Mutations in a minibinder against a YbjN domain-containing protein

The target was a YbjN domain-containing protein from Actinomycetes.

Target sequence: MSIDPAGLPNFGAEPSPNDGGPETEIQMVRPDQDLIKQLLDQLELKYGVDEDGDLVAPYEGFRVVYMFRGEQGELFMLRTYYDREFPIEERPTVLDALDQWNRDTLWPKAYTHTREDGKVFLATEYQLVTVNQVNLDFFVSNLASWMDASIRFDGWIAERLGLEQQASEGEGGKGGDDAEGDAPQGA

Starting binder sequence: METLFERFARVAASVSDPELRERLKEEFKPFLKELLKKQYKGSEESEEIYEKYARLIDEIFDAQ

The predicted pose of the binder on its target:
């Protein structure tokens, strides 16, 4: 099932502008961290580089990590860490919810992480093998779709578990219009 | 020189079906707005940035 317009623009499901026609050039790129920085800069989106050298973009409710692995950097990995935390006693309930998500949703896959203090956190993850080059438009579409998937999963898990929705979910936010540099750092 | 964002919007706007093109434009804007709100916590800064890029989206789609 394709992702629907209410939460995710379907950038790749309709006739792709990359149709190979004479008026649309195909542009191949080697994806790397600098390409992602350019896109984030061009949209005035904040990011940093963590202690492992990976690019991290913080958002209200979650942070997105962009990773390049493999001997040639060919394994591109997207991971979103969600701010919601659960006491260890709730882990079975959280796991049941994630099992439902993973059975009912083709993408992305979600899992838990248990910290040493017993707090349970959530992550979603996706990998793309890029060999040497990929179509630029395809790659950018994957980045955009991942943002929507992260927003959707955060909203879904909150509803599924009866949690408070994030301030920016849907509309209105928390009613404040003040800038709130609330980006978590260190991950 | 065309930015990655401008190219992405131009490629999305190049679909031949006008009804589909309008839907893509109408999906693109709320997505961008939500993304900026989550980064800037819904501040006035996020709305100013959104309006700038929303106008750019309109210009790109209307040029098709």
């Amino acid at each position: 099932m394709s992702i629907d317009p209410a939460g995710l623009p379907n950038f790749g499901a309709e006739p792709s502008p990359n149709d190979g026609g004479p008026e649309t050039e195909i542009q191949m790129v080697r994806p790397d961290q600098d390409l992602i920085k350019q896109l984030l800069d061009q949209l005035e989106l904040k990011y940093g580089v963590d202690e492992d050298g990976d690019l991290v973009a913080p958002y209200e409710g979650f942070r997105v990590v962009y990773m390049f692995r493999g001997e040639q950097g060919e394994l591109f990995m997207l991971r979103t860490y969600y701010d919601r935390e659960f006491p260890i006693e709730e882990r079975p309930t959280v796991l049941d919810a994630l099992d439902q998500w993973n059975r009912d949703t083709l993408w992305p896959k979600a899992y838990t992480h248990t910290r040493e203090d017993g707090k349970v956190f959530l992550a979603t993850e996706y990998q793309l093998v890029t060999v040497n080059q990929v179509n630029l438009d395809f790659f950018v579409s994957n980045l955009a779709s991942w943002m929507d998937a992260s927003i959707r999963f955060d909203g879904w898990i909150a509803e599924r578990l009866g949690l408070e929705q994030q301030a920016s979910e849907g509309e209105g936010g928390k009613g404040g219009d003040d800038a709130e540099g609330d980006a978590p750092q260190g991950a | 020189m065309e930015t990655l964002f401008e190219r992405f919007a131009r490629v999305a706007a190049s679909v031949s079906d006008p009804e589909l093109r309008e839907r893509l434009k109408e999906e693109f804007k709320p997505f961008l707005k939500e993304l900026l709100k989550k980064q800037y916590k819904g501040s006035e800064e996020s709305e100013e940035i959104y309006e700038k890029y929303a106008r750019l989206i309109d210009e790109i789609f209307d040029a098709q």

All structures and binding effects described here were computed, and none was measured.

1. The T3I/L35R/K41D/K52R mutant showed far poorer predicted binding than the starting design, which remained the reference. No reliable bound arrangement was found for it. In the reference, binder L35, in the second helix, lay against target L45, Y59 and M147, and placing a charged arginine on this hydrophobic patch was plausibly costly. The other mutations altered T3, which rested on target Q42, K41, which grazed target E60, and K52, which formed a salt bridge with target E44. The loss could not be assigned to any one of them.

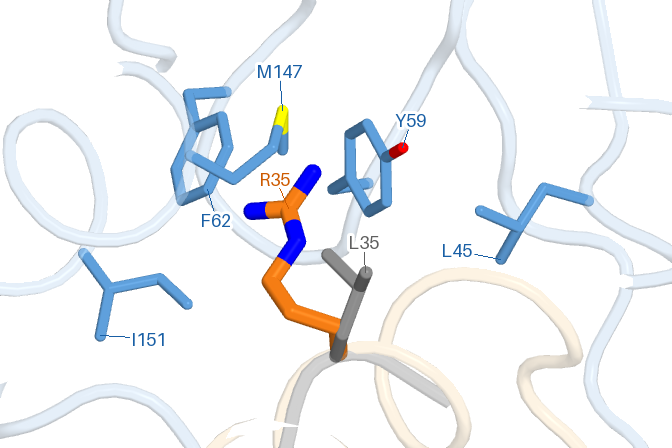
The L35R mutation overlaid on the reference pose near target L45, Y59, F62, M147 and I151, with the old side chain in gray, the new one in orange and target residues in blue. Dashes in these pictures mark polar contacts in a single prediction; the description keeps to bonds found in a majority of the models.

2. L4K/L35Q/E44K/Y53F was predicted to weaken binding to the target greatly, and again no dependable pose emerged. Binder L4, in the first helix, had been nestled among target L35, Q38, L39, Q42 and L136, so both leucine mutations put polar groups into largely nonpolar surroundings. Y53F removed the hydroxyl from a tyrosine that had hydrogen bonded to target E44 and the backbone of target Q42, while the binder's own E44 had made no lasting contact. The leucines were the likeliest causes, although neither was tested alone.

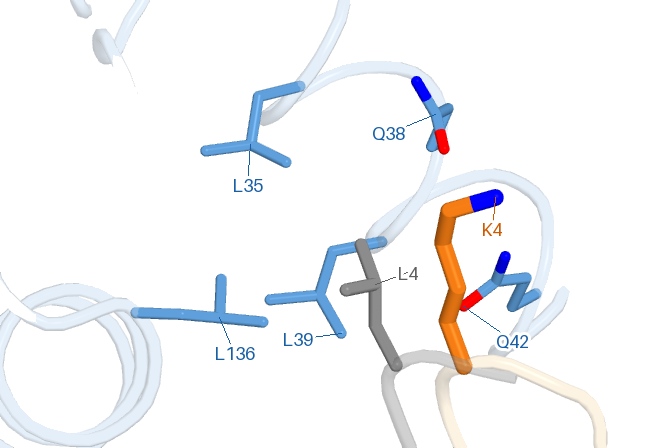
The L4K mutation overlaid on the reference pose among target L35, Q38, L39, Q42 and L136.

3. With K37R/K38R/G42N, the binder was predicted to outperform the reference. At the end of the second helix, R37 formed a salt bridge with target E60, where lysine had made no persistent contact. R38 kept the lysine's packing on target Y59, F62 and I151 and its main-chain hydrogen bond with E60, adding packing on E60 and a further hydrogen bond to its backbone. Arginine's broad guanidinium group, rich in hydrogen bond donors, probably suited this acidic and aromatic site. Binder N42 stayed clear of the target, as the glycine had. The pose also shifted, bringing binder L36 onto target L45 and giving binder F5 a backbone hydrogen bond to target Q42. The mutant became the reference, with the credit belonging to the set as a whole.

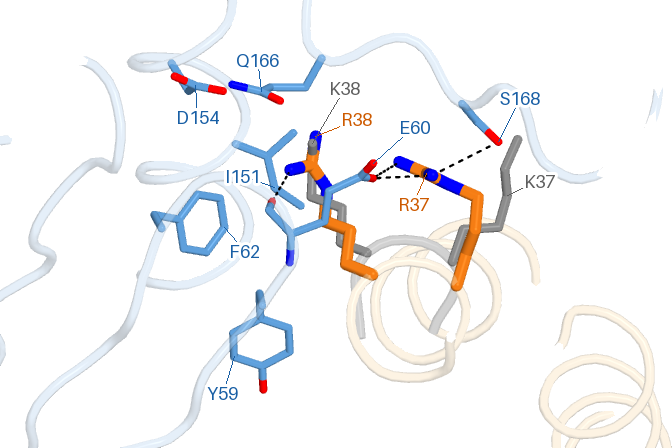
The K38R and K37R mutations with target Y59, E60, F62, I151, D154, Q166 and S168.

4. Under R23K/L36R/R38Q/Y40F, predicted binding to the target was much worse, and the model could not place the binder with confidence. L36R brought a charge to a position that had leaned on target L45, and R38Q put a shorter, neutral side chain beside target E60. Binder Y40, in the loop after the second helix, had packed on target K46 and hydrogen bonded to the backbone of target E44, a bond that a phenylalanine side chain could not supply. Binder R23 had lain outside the interface. Any of the interface mutations might have contributed, and the reference was retained.

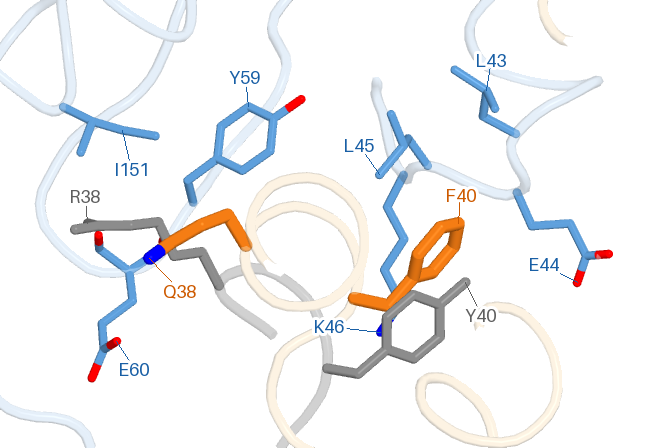
The R38Q and Y40F mutations overlaid on the reference pose with target L43, E44, L45, K46, Y59, E60 and I151.

5. The predicted effect of F5L/R10F/E27Y/I49R on binding was strongly negative. Several new contacts appeared: binder F10 packed on target T24, Y27 packed on target D148, and R49 added a salt bridge to the existing contact with target E44. However, the smaller binder L5 no longer reached target L43. The pose moved, and although binder F8 and F28 gained target A144, the first helix and its preceding loop lost their contacts with target L35 and S141 and T3 left target Q42. The gains apparently did not make up for this disturbance, and the mutant was discarded.

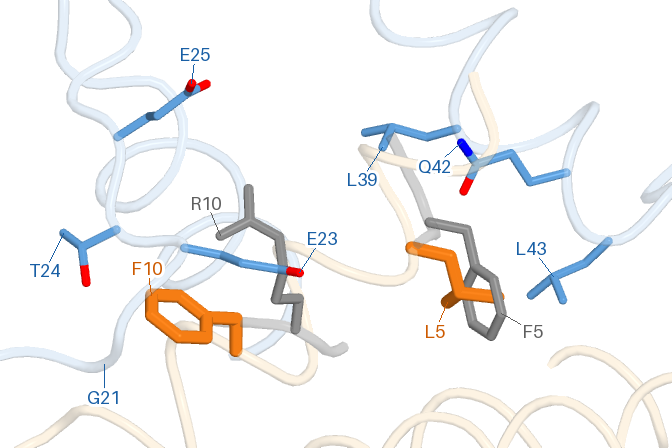
The F5L and R10F mutations with target G21, E23, T24, E25, L39, Q42 and L43.

6. The F31L mutant showed better predicted binding and became the reference. Leucine at this position in the second helix packed on target A144, M147 and D148, just as phenylalanine had. Nearby, binder E34 came into contact with target I151, while binder R38 withdrew from it. The improvement belonged to this single mutation, although the contacts did not explain it well. One possibility was that a smaller aliphatic side chain fitted more comfortably against the target helix than a rigid ring.

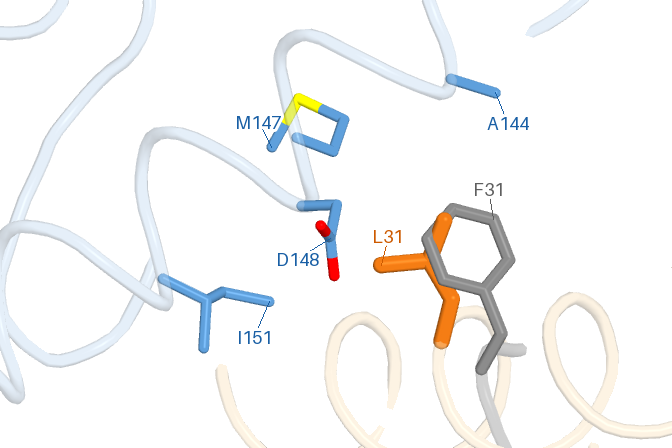
The F31L mutation with target A144, M147, D148 and I151.

7. F5Y/L35V/K52P sharply weakened predicted binding to the target and was not kept. Binder V35 still touched target L45, Y59 and M147, though a shorter side chain may have filled the patch less well. Binder Y5 stayed on target L43 but lost the backbone hydrogen bond to target Q42. Proline at 52 abolished the salt bridge with target E44 and probably strained the third helix, whose Y53 also lost its hydrogen bond to that glutamate. In the shifted pose, binder R38 gained target I151 and D154, while binder L4 parted from target L35 and Q38.

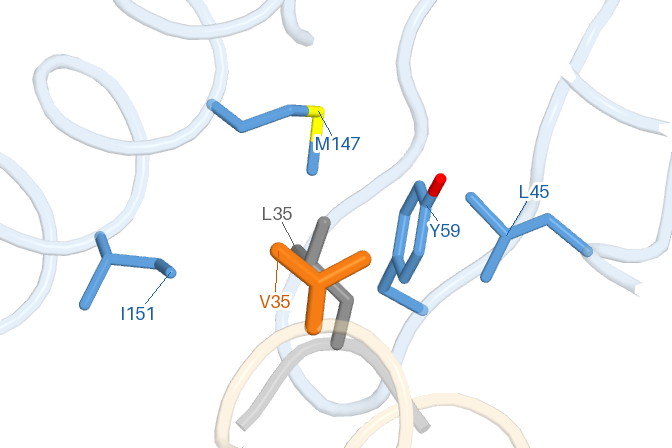
The L35V mutation with target L45, Y59, M147 and I151.

8. With T3H/R7L/K52L, the binder was predicted to fall far short of the reference. Binder R7, in the first helix, had formed salt bridges with target E25 and D137 and a hydrogen bond to the E25 backbone. Leucine exchanged these for packing on target L136 and V140. Binder L52 made no steady contact in place of the salt bridge to target E44, H3 only brushed target Q42, and F5 lost its backbone hydrogen bond to Q42. Removing positive charge from both acidic sites was a likely cause, and the mutations were dropped.

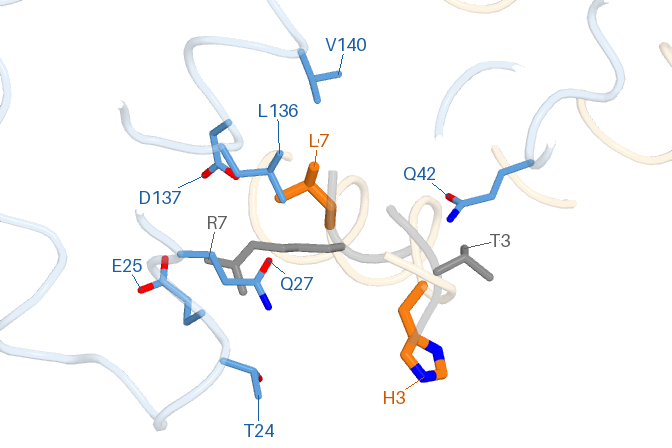
The R7L and T3H mutations with target T24, E25, Q27, Q42, L136, D137 and V140.

9. Under Y53H, predicted binding to the target was essentially unaffected, so the reference stood. The tyrosine, in the third helix, had packed on target Q42, L43 and E44 and hydrogen bonded to E44 and the Q42 backbone. Histidine packed only on L43 and hydrogen bonded to that residue's backbone, and elsewhere binder R7 lost its salt bridge with target E25. A smaller polar ring thus seemed adequate here, and the E25 salt bridge appeared dispensable.

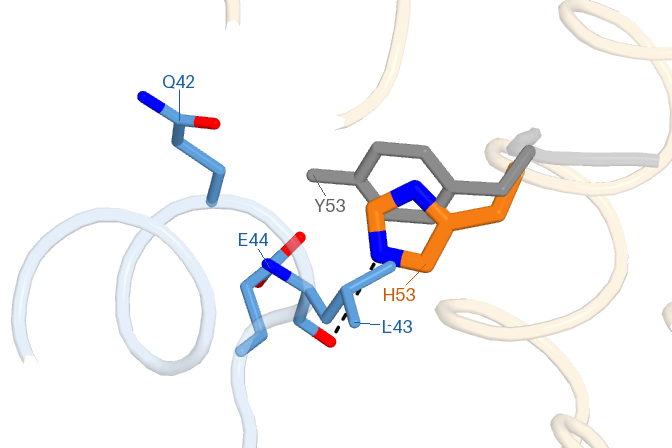
The Y53H mutation with target Q42, L43 and E44.

10. The effect of T3L/F8Q/Y40D on predicted binding was severely negative. None of the new side chains held a steady contact with the target. Binder F8 had covered target V140 and S141, T3 had rested on target Q42, and Y40 had engaged target E44 and K46. The pose changed, and binder L4 and F5 also lost contacts in the stretch from target Q38 to Q42. Replacing aromatic rings with smaller polar groups in separate parts of the interface probably left the binder poorly anchored, and the reference was unchanged.

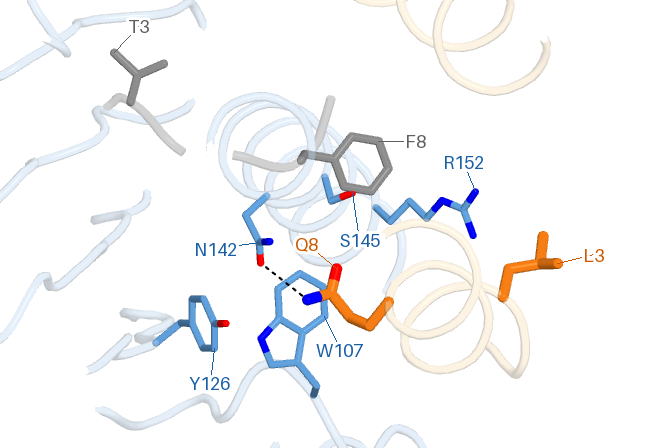
The F8Q and T3L mutations, with the old binder overlaid on the new pose, shown with target W107, Y126, N142, S145 and R152.

11. The R7Y/R38K/I49V mutant showed much poorer predicted binding and was rejected. Binder Y7 hydrogen bonded to target Q27 and packed on Q27 and L136, but could not replace the salt bridges to target E25 and D137. Binder K38 kept its packing and main-chain hydrogen bond, losing the arginine's additional bond to the backbone of target E60. Binder V49 still touched target E44. The pose shifted, and binder L4 came away from target L35, Q38 and L136. The result was consistent with a preference for arginine at 7 and 38, without separating their contributions.

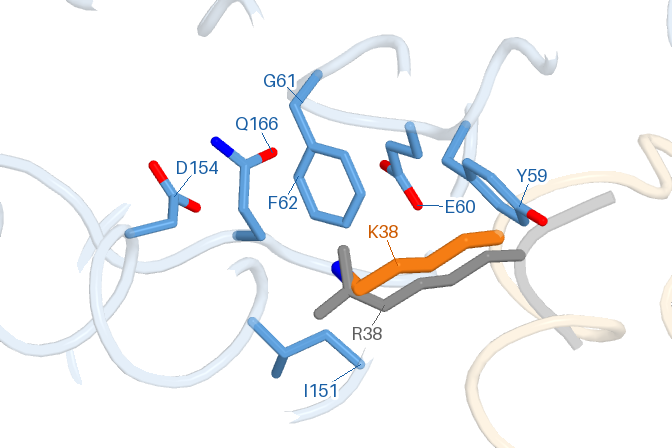
The R38K mutation with target Y59, E60, G61, F62, I151, D154 and Q166.

12. L4M/R37E/R38I was predicted to weaken binding to the target substantially and was also set aside. Binder M4 reproduced the leucine's contacts, although neighbouring F5 lost its backbone hydrogen bond to target Q42. R37E reversed the charge facing target E60, eliminating the salt bridge and leaving only a glancing contact with target S168. Binder I38 packed on target Y59, F62 and I151 and kept the main-chain bond with E60, but lost the arginine's other interactions with that residue. The changes around E60 offered the more plausible explanation.

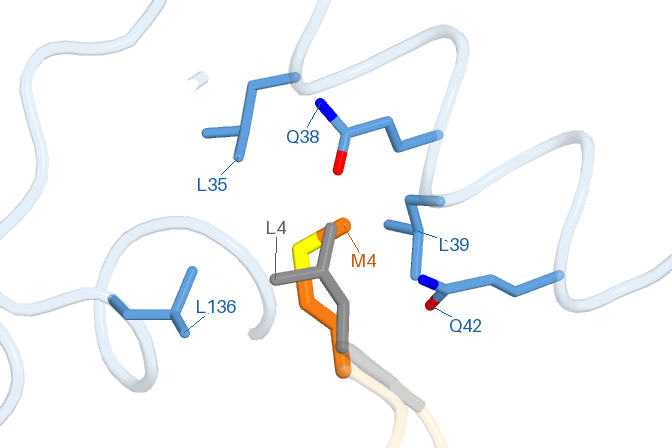
The L4M mutation with target L35, Q38, L39, Q42 and L136.

13. With R38F, the binder was predicted to underperform the reference by a wide margin, and arginine was retained. Phenylalanine preserved the main-chain hydrogen bond with target E60 and the packing on Y59 and E60, and it reached target A167. It lost contact with target F62 and could not donate the additional hydrogen bond to the E60 backbone. This single mutation showed that the position mattered in its own right. Bulk was evidently insufficient, and the site seemed to prefer a long, flexible side chain with a charged, hydrogen-bonding tip.

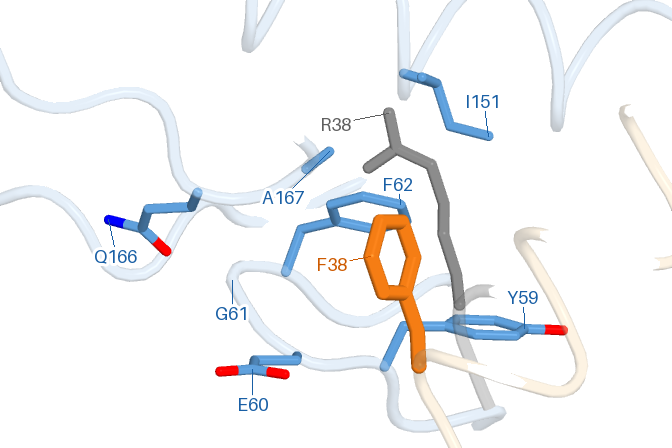
The R38F mutation with target Y59, E60, G61, F62, I151, Q166 and A167.

14. Under L4I/A9V/E48R/Y53H, predicted binding to the target was better, and the mutant became the reference. Binder I4 kept the backbone hydrogen bond to target Q42 but packed only on target L39, a narrower footprint than leucine's. Binder V9 and R48, like their predecessors, made no sustained contact with the target. H53 engaged target L43 as it had in mutant 9, and binder R7 again lost its salt bridge with target E25. Because Y53H had been neutral alone, the gain presumably required at least one of the other mutations. The contacts did not account for it.

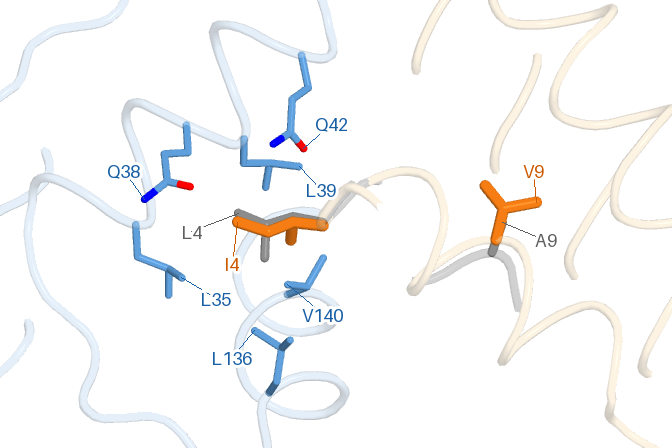
The L4I and A9V mutations with target L35, Q38, L39, Q42, L136 and V140.

15. The predicted effect of V15T/L32V/L35F/L36K on binding was markedly negative, so the reference was kept. Binder F35 retained target Y59 and M147 and reached F62 and I151, but left L45. Binder V32 lost the leucine's packing on target L43, and T15 lost a marginal contact with target D19. Binder K36 stayed on target L45 and hydrogen bonded to the L43 backbone, at the price of a charge beside nonpolar residues. Binder R7 gained target L136, and target A144 traded contact with binder L31 for F8. Reshaping the leucine face of the second helix had probably spoiled its fit.

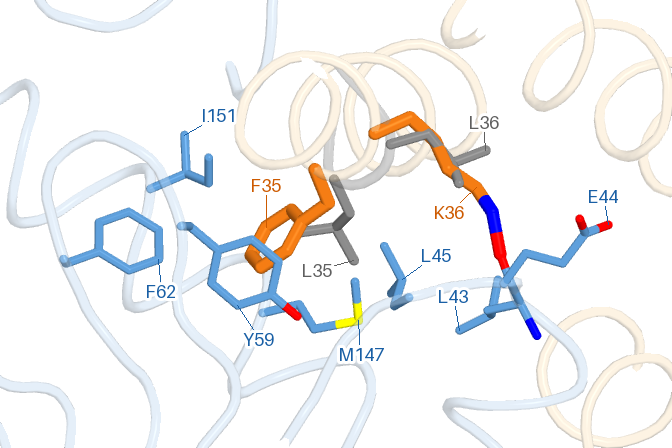
The L35F and L36K mutations with target L43, E44, L45, Y59, F62, M147 and I151.

The best design overall was mutant 14, which carried L4I/A9V/F31L/K37R/K38R/G42N/E48R/Y53H relative to the start. It was predicted to bind far better than the starting design, and its interface was modelled with confidence.

Final binder sequence: METIFERFVRVAASVSDPELRERLKEEFKPLLKELLRRQYKNSEESERIYEKHARLIDEIFDAQ

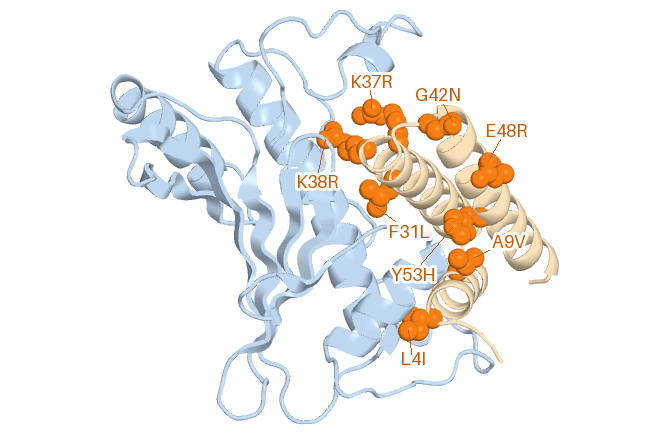
The whole final complex, with the target in pale blue, the binder in pale orange and the side chains that differ from the start as orange spheres.

Taken together, the predictions favored a hydrophobic binding face bordered by positive charge. In the binder's first helix, this meant an aliphatic residue at 4 against target L39, and phenylalanines at 5 and 8 against target L43 and V140. In the second helix, it meant leucines at 31, 32, 35 and 36, covering target L43, L45, Y59, A144 and M147. At the edges, the preferred designs placed binder R7 by target D137, R37 and R38 by target E60, and K52 by target E44. Binder Q39 and Y40 supplied hydrogen bonds to the target backbone, though Q39 was never varied, and position 53 accepted either tyrosine or histidine.

The clearest evidence came from single mutations, which favored leucine over phenylalanine at binder position 31 and arginine over phenylalanine at 38. The remaining preferences rested on combined mutations and were less certain. With that caution, the predictions argued against polar or charged residues on the hydrophobic face, any change of size at binder L35, proline in the third helix, and removal of the positive charges facing target D137, E60 and E44. New contacts were not in themselves a sign of better predicted binding.